Biochemist: A methionine on a helix, beside a patch of strands and loops rich in leucine, isoleucine and phenylalanine, marks this site on a Microvirus nonstructural protein. The binder is a nanobody, and both chains are numbered sequentially.

Target: MKVNIYSIRDELAELYGNLFLVNPKVAMRQFGLMQQEMEAADKKDRVIYLMGTFDAETGEIELVHPQAVFKLEREESND

Starting nanobody: QVQLVESGGGLVQAGASLRLSCAASGSTSSISVYMMGWYRQAPGKQRELVAAIKTSDGSANYADSVKGRFTISRDRAKNMVYLQMNSLKPEDTAVYYCNFVWSLGDFLYLSWGQGTQVTVSS

In silico complex, binder last:
Amino acid sequence: MKVNIYSIRDELAELYGNLFLVNPKVAMRQFGLMQQEMEAADKKDRVIYLMGTFDAETGEIELVHPQAVFKLEREESND
Amino acid sequence: QVQLVESGGGLVQAGASLRLSCAASGSTSSISVYMMGWYRQAPGKQRELVAAIKTSDGSANYADSVKGRFTISRDRAKNMVYLQMNSLKPEDTAVYYCNFVWSLGDFLYLSWGQGTQVTVSS
């Protein structure tokens, strides 16, 4: 089974965080849940990037040029 | 959360042996390690798999270039992984990284060590 490797990048600090693995079929749902549960300060300037793939049967890793796929900070809205 | 420390690298002559070790630290008894592996990166090249081992059944996968010369093994109780490297060649020169795939709760994580240099002179 191949899964995707992701990292949350702090766009202000220009640093990638810990690598985590998500099945691509459920990735957007999982990202939505993370966004829902995170504190506002922890979401500011944070974007999830696709970093590569991992083959859970062989251990093979294929890295890609990092691609932004999900912005954790939501747009400010009026009350 | 899981920190990995490699050891055992160094400078050796072609034909020599080295044994790399990697230990997980970070003091969480609630993690489950799914897979452990060794990867290497030579200057100007992408990081490549050398060997990986599943914790469930001990099955191992090797890169073709190291089959018969390298052996991956693990100590499940200590969360350690080893790479026995025999008949070393100059083309084995690289930074070697250990890697753990582990779970905590509902998520899988991938941790890398900082790397250990292996240099094989002719």
């Amino acid at each position: 089974m191949k899964v995707n490797i992701y990292s949350i990048r702090d766009e202000l600090a220009e640093l990638y965080g810990n690598l985590f693995l998500v099945n691509p079929k459920v990735a957007m749902r999982q990202f939505g849940l993370m966004q829902q549960e995170m504190e506002a300060a922890d979401k500011k300037d944070r974007v999830i990037y696709l970093m590569g793939t991992f083959d859970a049967e062989t251990g093979e890793i294929e890295l890609v040029h990092p691609q932004a796929v999900f912005k954790l900070e939501r747009e400010e809205s009026n009350d | 959360q899981v920190q990995l420390v490699e050891s055992g690298g160094g400078l050796v002559q072609a034909g020599a042996s080295l044994r790399l070790s990697c230990a997980a630290s970070g003091s969480t008894s609630s993690i489950s390690v799914y897979m452990m592996g060794w990867y290497r990166q030579a200057p100007g090249k992408q990081r490549e798999l050398v060997a990986a081992i599943k914790t469930s059944d001990g099955s191992a996968n090797y890169a073709d270039s190291v089959k018969g010369r390298f052996t991956i093994s693990r100590d499940r109780a200590k969360n350690m992984v080893y790479l026995q490297m025999n008949s070393l060649k100059p083309e084995d020169t690289a930074v070697y990284y250990c890697n753990f795939v582990w779970s905590l709760g509902d998520f899988l994580y991938l941790s890398w060590g900082q790397g250990t240099q292996v240099t094989v002179s002719s």

Structural biologist: Every structure and outcome here is a computed view of the interface, with no laboratory measurement behind it. All replacements are in the nanobody, and each variant is compared with the baseline, the best design so far. The starting design has no reliably predicted position on the target.

Biochemist: What does asparagine 61 to alanine do in CDR2?

Structural biologist: It ranks worse. Alanine gives up an amide that can form hydrogen bonds, but neither version docks convincingly, so no particular contact can be blamed.

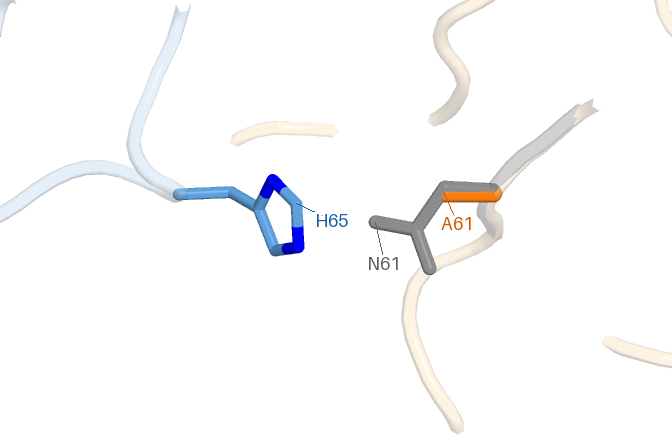
Asparagine 61 to alanine near target His65, with the old binder laid onto the new pose; close-ups show old side chains in gray, new ones in orange and target residues in blue. The close-ups each come from a single predicted structure, whose polar contacts are dashed; the discussion ignores those that don't recur across predictions.

Biochemist: And tyrosine 34 to phenylalanine, in CDR1?

Structural biologist: That variant is predicted to bind more weakly. The ring stays and the hydroxyl goes, but with the placement still uncertain, the cause is unclear.

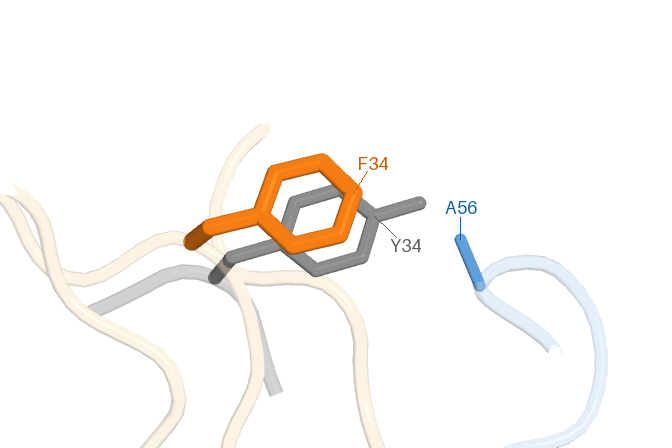
Tyrosine 34 to phenylalanine, with target Ala56.

Biochemist: What about tyrosine 109 to phenylalanine, in CDR3?

Structural biologist: Removing this hydroxyl is also expected to reduce affinity. Again there is no trustworthy complex to interpret, and the starting design remains the baseline.

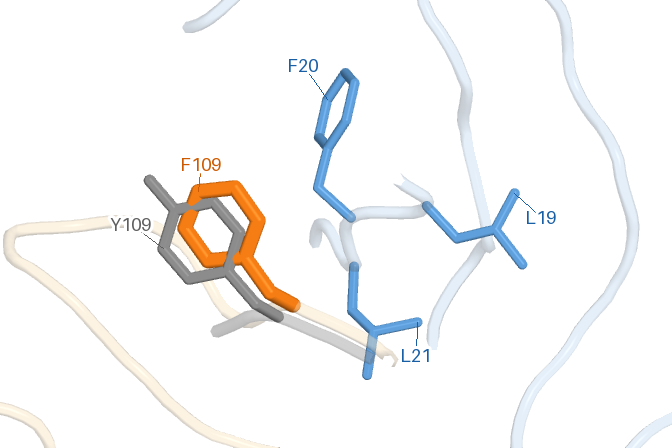
Tyrosine 109 to phenylalanine, with target Leu19, Phe20 and Leu21.

Biochemist: How does threonine 55 to aspartate fare in CDR2?

Structural biologist: It ranks better and becomes the baseline. The nanobody now has a credible placement, yet Asp55 makes no consistent contact with the target. Any benefit from the added negative charge is presumably indirect.

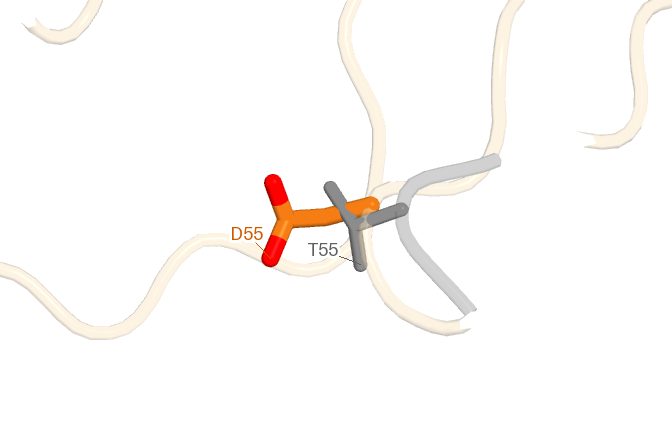
Threonine 55 to aspartate, with no target residue close enough to be drawn.

Biochemist: In CDR3, what comes of phenylalanine 107 to tryptophan?

Structural biologist: This is expected to enhance affinity, so it is carried forward. The phenylalanine rests against the target's helical Met34. Tryptophan keeps that contact and also reaches target Phe20, probably because its larger ring system spans more nonpolar surface. Elsewhere, the nanobody's framework Tyr39 settles against target Gly59.

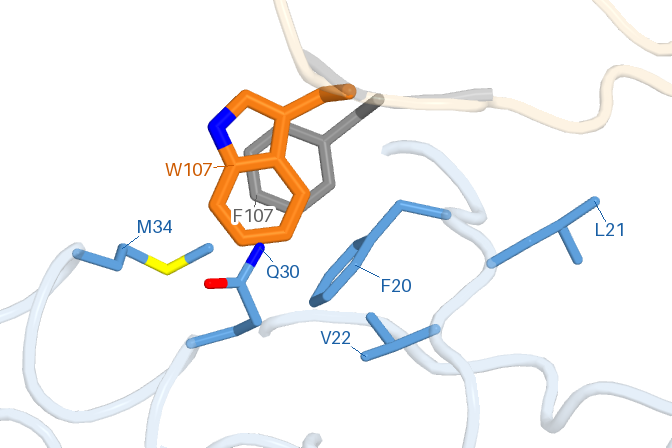
Phenylalanine 107 to tryptophan, with target Phe20, Leu21, Val22, Gln30 and Met34.

Biochemist: And asparagine 99 to tryptophan, at the start of that loop?

Structural biologist: The variant is predicted to bind more tightly and takes over as baseline. Asparagine only grazes target Ile61, whereas tryptophan lies against target Phe54 and Gly59. Glycine has no side chain, which may let a flat ring approach closely. The nanobody's Tyr39 loses its packing on that glycine, but its Val101 now meets target Leu21 and its Trp112 meets target Leu19.

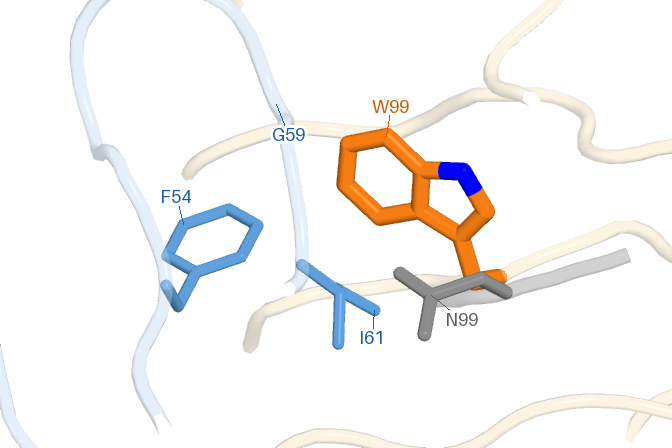
Asparagine 99 to tryptophan, with target Phe54, Gly59 and Ile61.

Biochemist: Suppose leucine 108 to isoleucine is paired with leucine 110 to valine, both in CDR3.

Structural biologist: Together they rank far worse, and the docking becomes unreliable. In the baseline, Leu108 leans on target Leu21 and forms a backbone-to-backbone hydrogen bond with it. Leu110 bonds likewise to target Leu19, with its side chain among the target's Ile5, Leu19, Leu21 and Ile61. This resembles one strand pairing with another. Both new residues branch next to the backbone and valine is shorter, so either could spoil the fit.

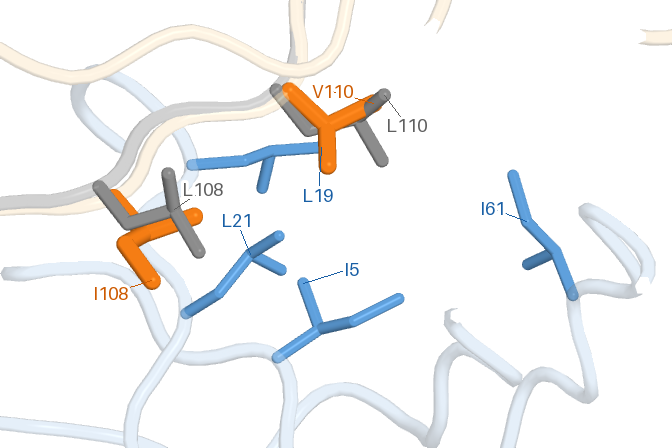
Leucine 108 to isoleucine and leucine 110 to valine, laid onto the earlier pose, with target Ile5, Leu19, Leu21 and Ile61.

Biochemist: What about leucine 110 to tyrosine on its own?

Structural biologist: Predicted binding is much weaker, with no dependable complex left. The aliphatic cluster around the leucine probably cannot accommodate a long, rigid ring with a polar tip.

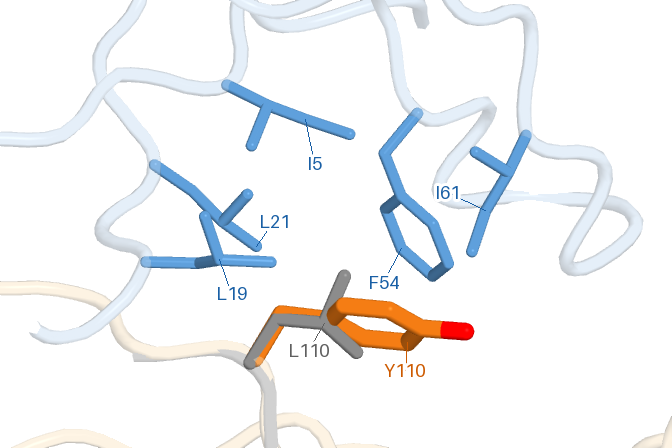
Leucine 110 to tyrosine, laid onto the earlier pose, with target Ile5, Leu19, Leu21, Phe54 and Ile61.

Biochemist: Nearby in CDR3, what does valine 101 to asparagine do?

Structural biologist: It is expected to reduce affinity sharply. Valine sits against target Leu21 and Phe54, and with asparagine the nanobody no longer finds a clear position. The two are similar in size, but those nonpolar neighbours offer an amide little in return for the water it would shed.

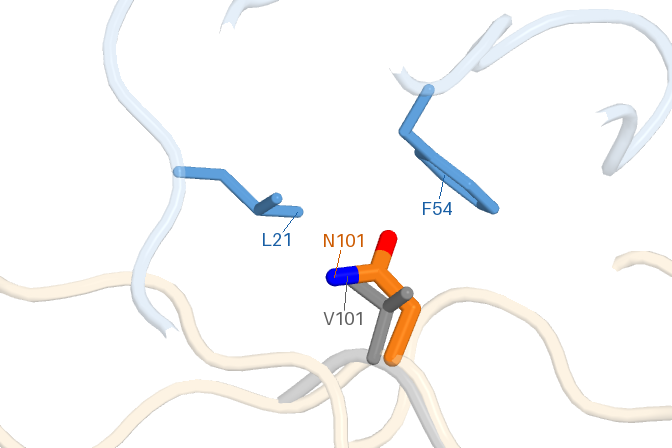
Valine 101 to asparagine, with target Leu21 and Phe54.

Biochemist: And leucine 108 to histidine?

Structural biologist: The ranking is about the same, so the baseline keeps leucine. Histidine preserves both the backbone hydrogen bond and the packing with target Leu21. This position apparently tolerates some polarity while those contacts hold.

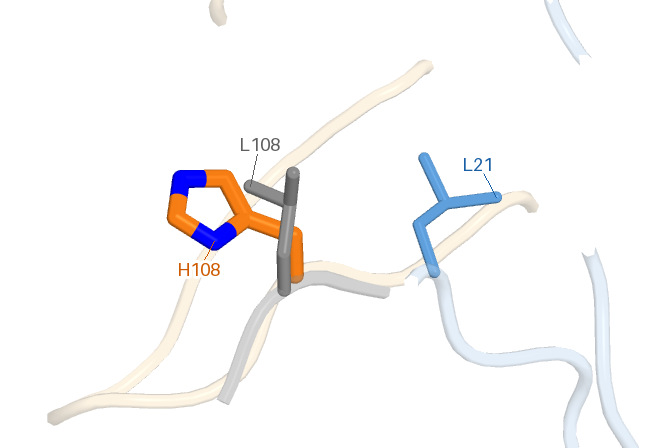
Leucine 108 to histidine, with target Leu21.

Biochemist: How about tyrosine 109 to glycine together with leucine 110 to asparagine?

Structural biologist: That pair ranks far worse and has no convincing placement. Glycine removes the ring that lies on target Phe20 and makes the backbone more flexible. Asparagine brings an amide to the hydrophobic cluster around target Leu19 and Leu21. Either could do the damage.

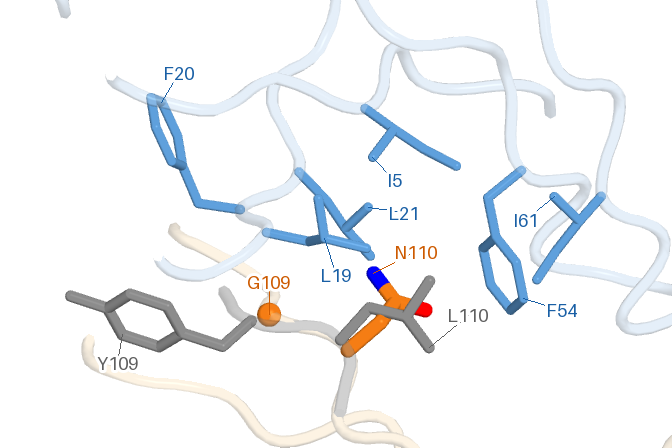
Tyrosine 109 to glycine and leucine 110 to asparagine, laid onto the earlier pose, with target Ile5, Leu19, Phe20, Leu21, Phe54 and Ile61.

Biochemist: What happens with leucine 110 to lysine?

Structural biologist: It is predicted to bind much more weakly, and the docking is again uncertain. Lysine has a hydrocarbon stem, but burying its charged end among the target's leucines and isoleucines would likely be costly.

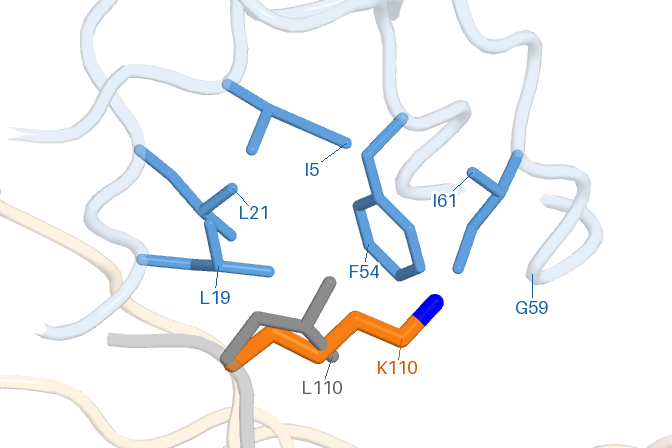
Leucine 110 to lysine, laid onto the earlier pose, with target Ile5, Leu19, Leu21, Phe54, Gly59 and Ile61.

Biochemist: And aspartate 106 to asparagine with leucine 110 to isoleucine, both in CDR3?

Structural biologist: The combination is expected to enhance affinity, and both replacements enter the baseline. Ile110 keeps the backbone bond to target Leu19 and the packing on Leu19 and Leu21, while trading target Ile5 and Ile61 for Phe54. Position 106 has no lasting target contact in either form. The repacking is a plausible cause, but removing a negative charge could also help against this acidic target.

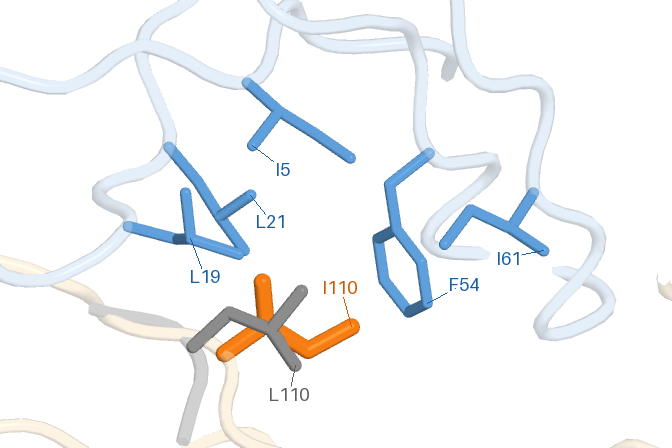
Leucine 110 to isoleucine, with target Ile5, Leu19, Leu21, Phe54 and Ile61.

Biochemist: What does valine 101 to isoleucine give?

Structural biologist: A far worse ranking, with no reliable complex. Isoleucine is hydrophobic like valine and only one carbon larger, which suggests that space against target Leu21 and Phe54 is tight. Taken with the asparagine variant, size and polarity both seem to matter.

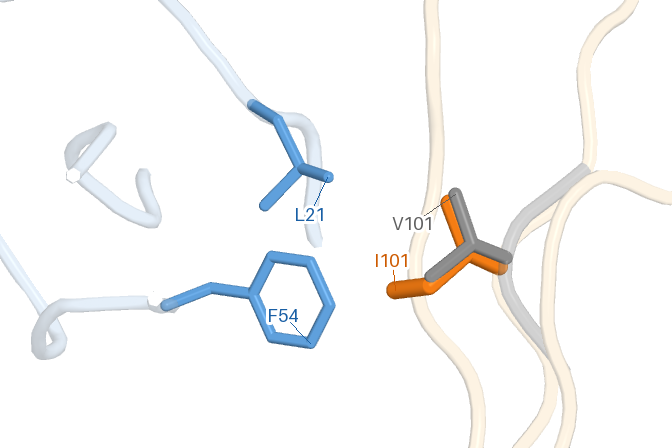
Valine 101 to isoleucine, with target Leu21 and Phe54.

Biochemist: And leucine 108 to valine?

Structural biologist: A large reduction in affinity is expected. The nanobody shifts, and position 108 loses its backbone bond and packing with target Leu21. The nanobody's Tyr39 also loses a hydrogen bond to the backbone of target Gly59, and its Trp112 leaves target Ile61. Leucine and histidine both branch farther from the backbone, so valine's short reach or early branching may be the trouble.

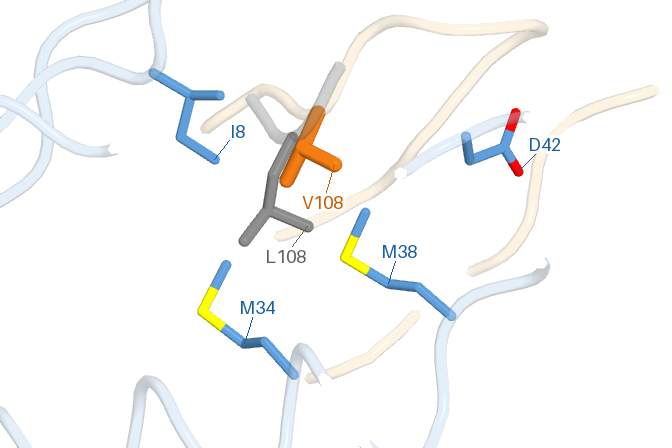
Leucine 108 to valine, with the old binder laid onto the new pose and target Ile8, Met34, Met38 and Asp42.

Biochemist: What about tyrosine 34 to leucine in CDR1, combined with isoleucine 110 to leucine?

Structural biologist: This variant ranks worse, so neither is kept. The nanobody's position 34 has no regular target contact before or after. Leu110 retains the backbone bond and packing with target Leu19, but exchanges target Leu21 and Phe54 for Ile61, which the nanobody's Trp99 now touches too. That fits a preference for isoleucine, although the replacement at 34 could contribute indirectly.

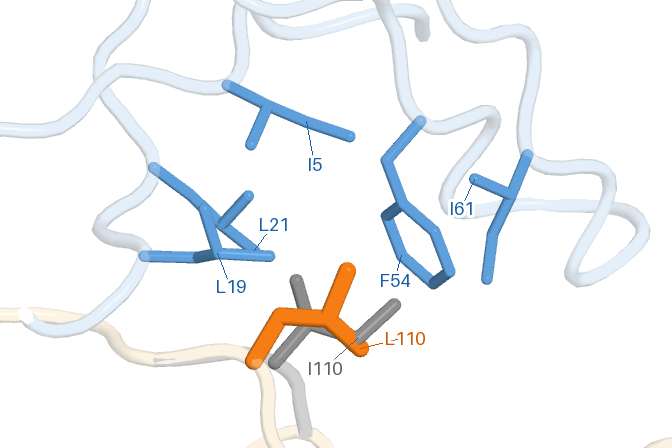
Isoleucine 110 to leucine, with target Ile5, Leu19, Leu21, Phe54 and Ile61.

Biochemist: In CDR3, how do tryptophan 102 to tyrosine and tryptophan 107 to methionine fare together?

Structural biologist: Predicted affinity is essentially unchanged, and the baseline stands. Neither residue at 102 engages the target steadily. Met107 stays on target Phe20 but lets go of target Met34. That helix contact may be dispensable, unless the other replacement compensates.

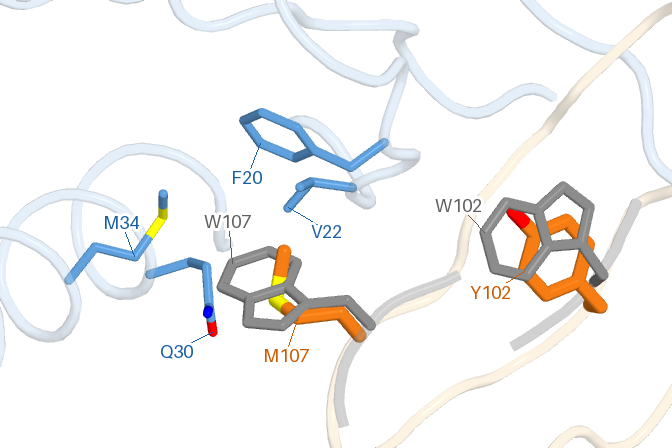
Tryptophan 102 to tyrosine and tryptophan 107 to methionine, with target Phe20, Val22, Gln30 and Met34.

Biochemist: And tyrosine 109 to asparagine?

Structural biologist: It is predicted to bind far more weakly. Tyrosine lies against target Asn18 and Phe20, whereas asparagine only brushes target Leu19, Phe20 and Leu21. The broad ring probably supplies packing that a small amide cannot. Phenylalanine's earlier result hints that the hydroxyl matters too, though that comparison lacks a reliable structure.

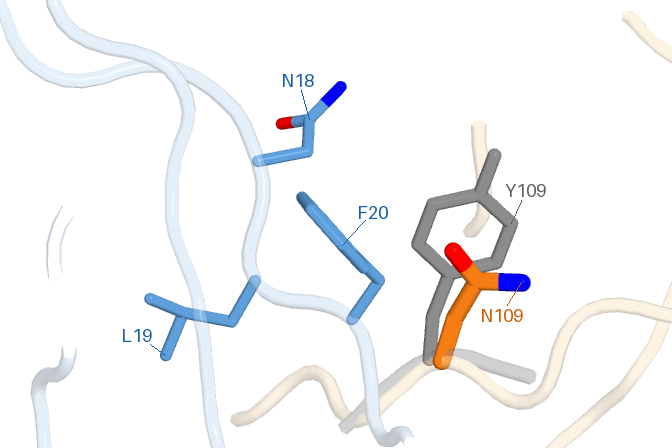
Tyrosine 109 to asparagine, with target Asn18, Leu19 and Phe20.

Biochemist: What does methionine 35 to leucine do in CDR1?

Structural biologist: It ranks far worse, and the placement becomes doubtful. Methionine nestles against target Phe54 and Ala56. Its flexible, unbranched chain may fit where branched leucine cannot, despite their similar size.

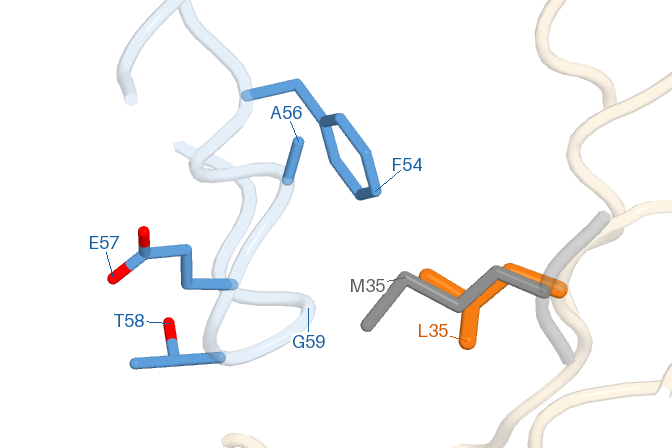
Methionine 35 to leucine, with target Phe54, Ala56, Glu57, Thr58 and Gly59.

Biochemist: Which design comes out best overall?

Structural biologist: The one carrying threonine 55 to aspartate, asparagine 99 to tryptophan, aspartate 106 to asparagine, phenylalanine 107 to tryptophan and leucine 110 to isoleucine. It ranks far better than the start, and its interface is predicted with confidence.

Final nanobody: QVQLVESGGGLVQAGASLRLSCAASGSTSSISVYMMGWYRQAPGKQRELVAAIKDSDGSANYADSVKGRFTISRDRAKNMVYLQMNSLKPEDTAVYYCWFVWSLGNWLYISWGQGTQVTVSS

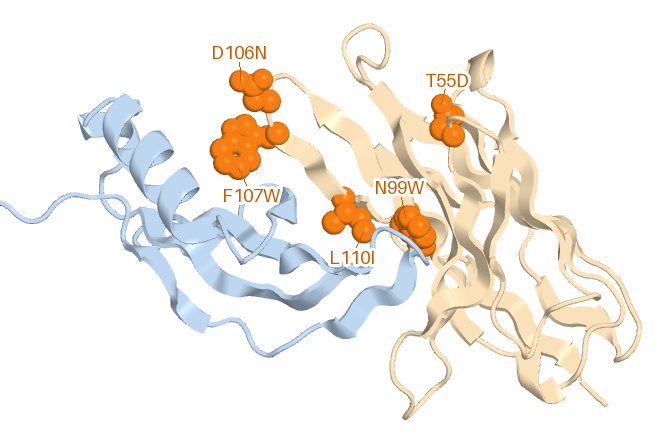
The final complex, with the target in pale blue, the binder in pale orange and side chains that differ from the start as orange spheres.

Biochemist: So what does this target want from a binder?

Structural biologist: The predictions favor a CDR3 whose positions 108 and 110 pair their backbone with target Leu21 and Leu19, surrounded by closely fitted nonpolar side chains. They favor isoleucine, or perhaps less so leucine, at 110, leucine or histidine at 108, and tyrosine at 109 over target Phe20. Tryptophan suits 107, though methionine may serve. Target Phe54 is best covered by tryptophan at 99, compact valine at 101 and flexible methionine at 35. Aspartate is favored at 55 without a direct contact.

Around that core, the nanobody's Trp112 is modelled against target Leu19, Ile61 and Leu63, and its Leu49 against target Gly59 and Glu60. Its Lys54 forms a salt bridge with target Glu57, while its Tyr39 and Asn61 hydrogen bond to the backbone of target Gly59 and Thr58, respectively.

The predictions disfavor a charge or a bulky ring at 110, an amide or extra bulk at 101, valine at 108, loss of the ring at 109 and leucine at 35. On this surface they reward shape as well as hydrophobicity, so even a conservative replacement can be costly.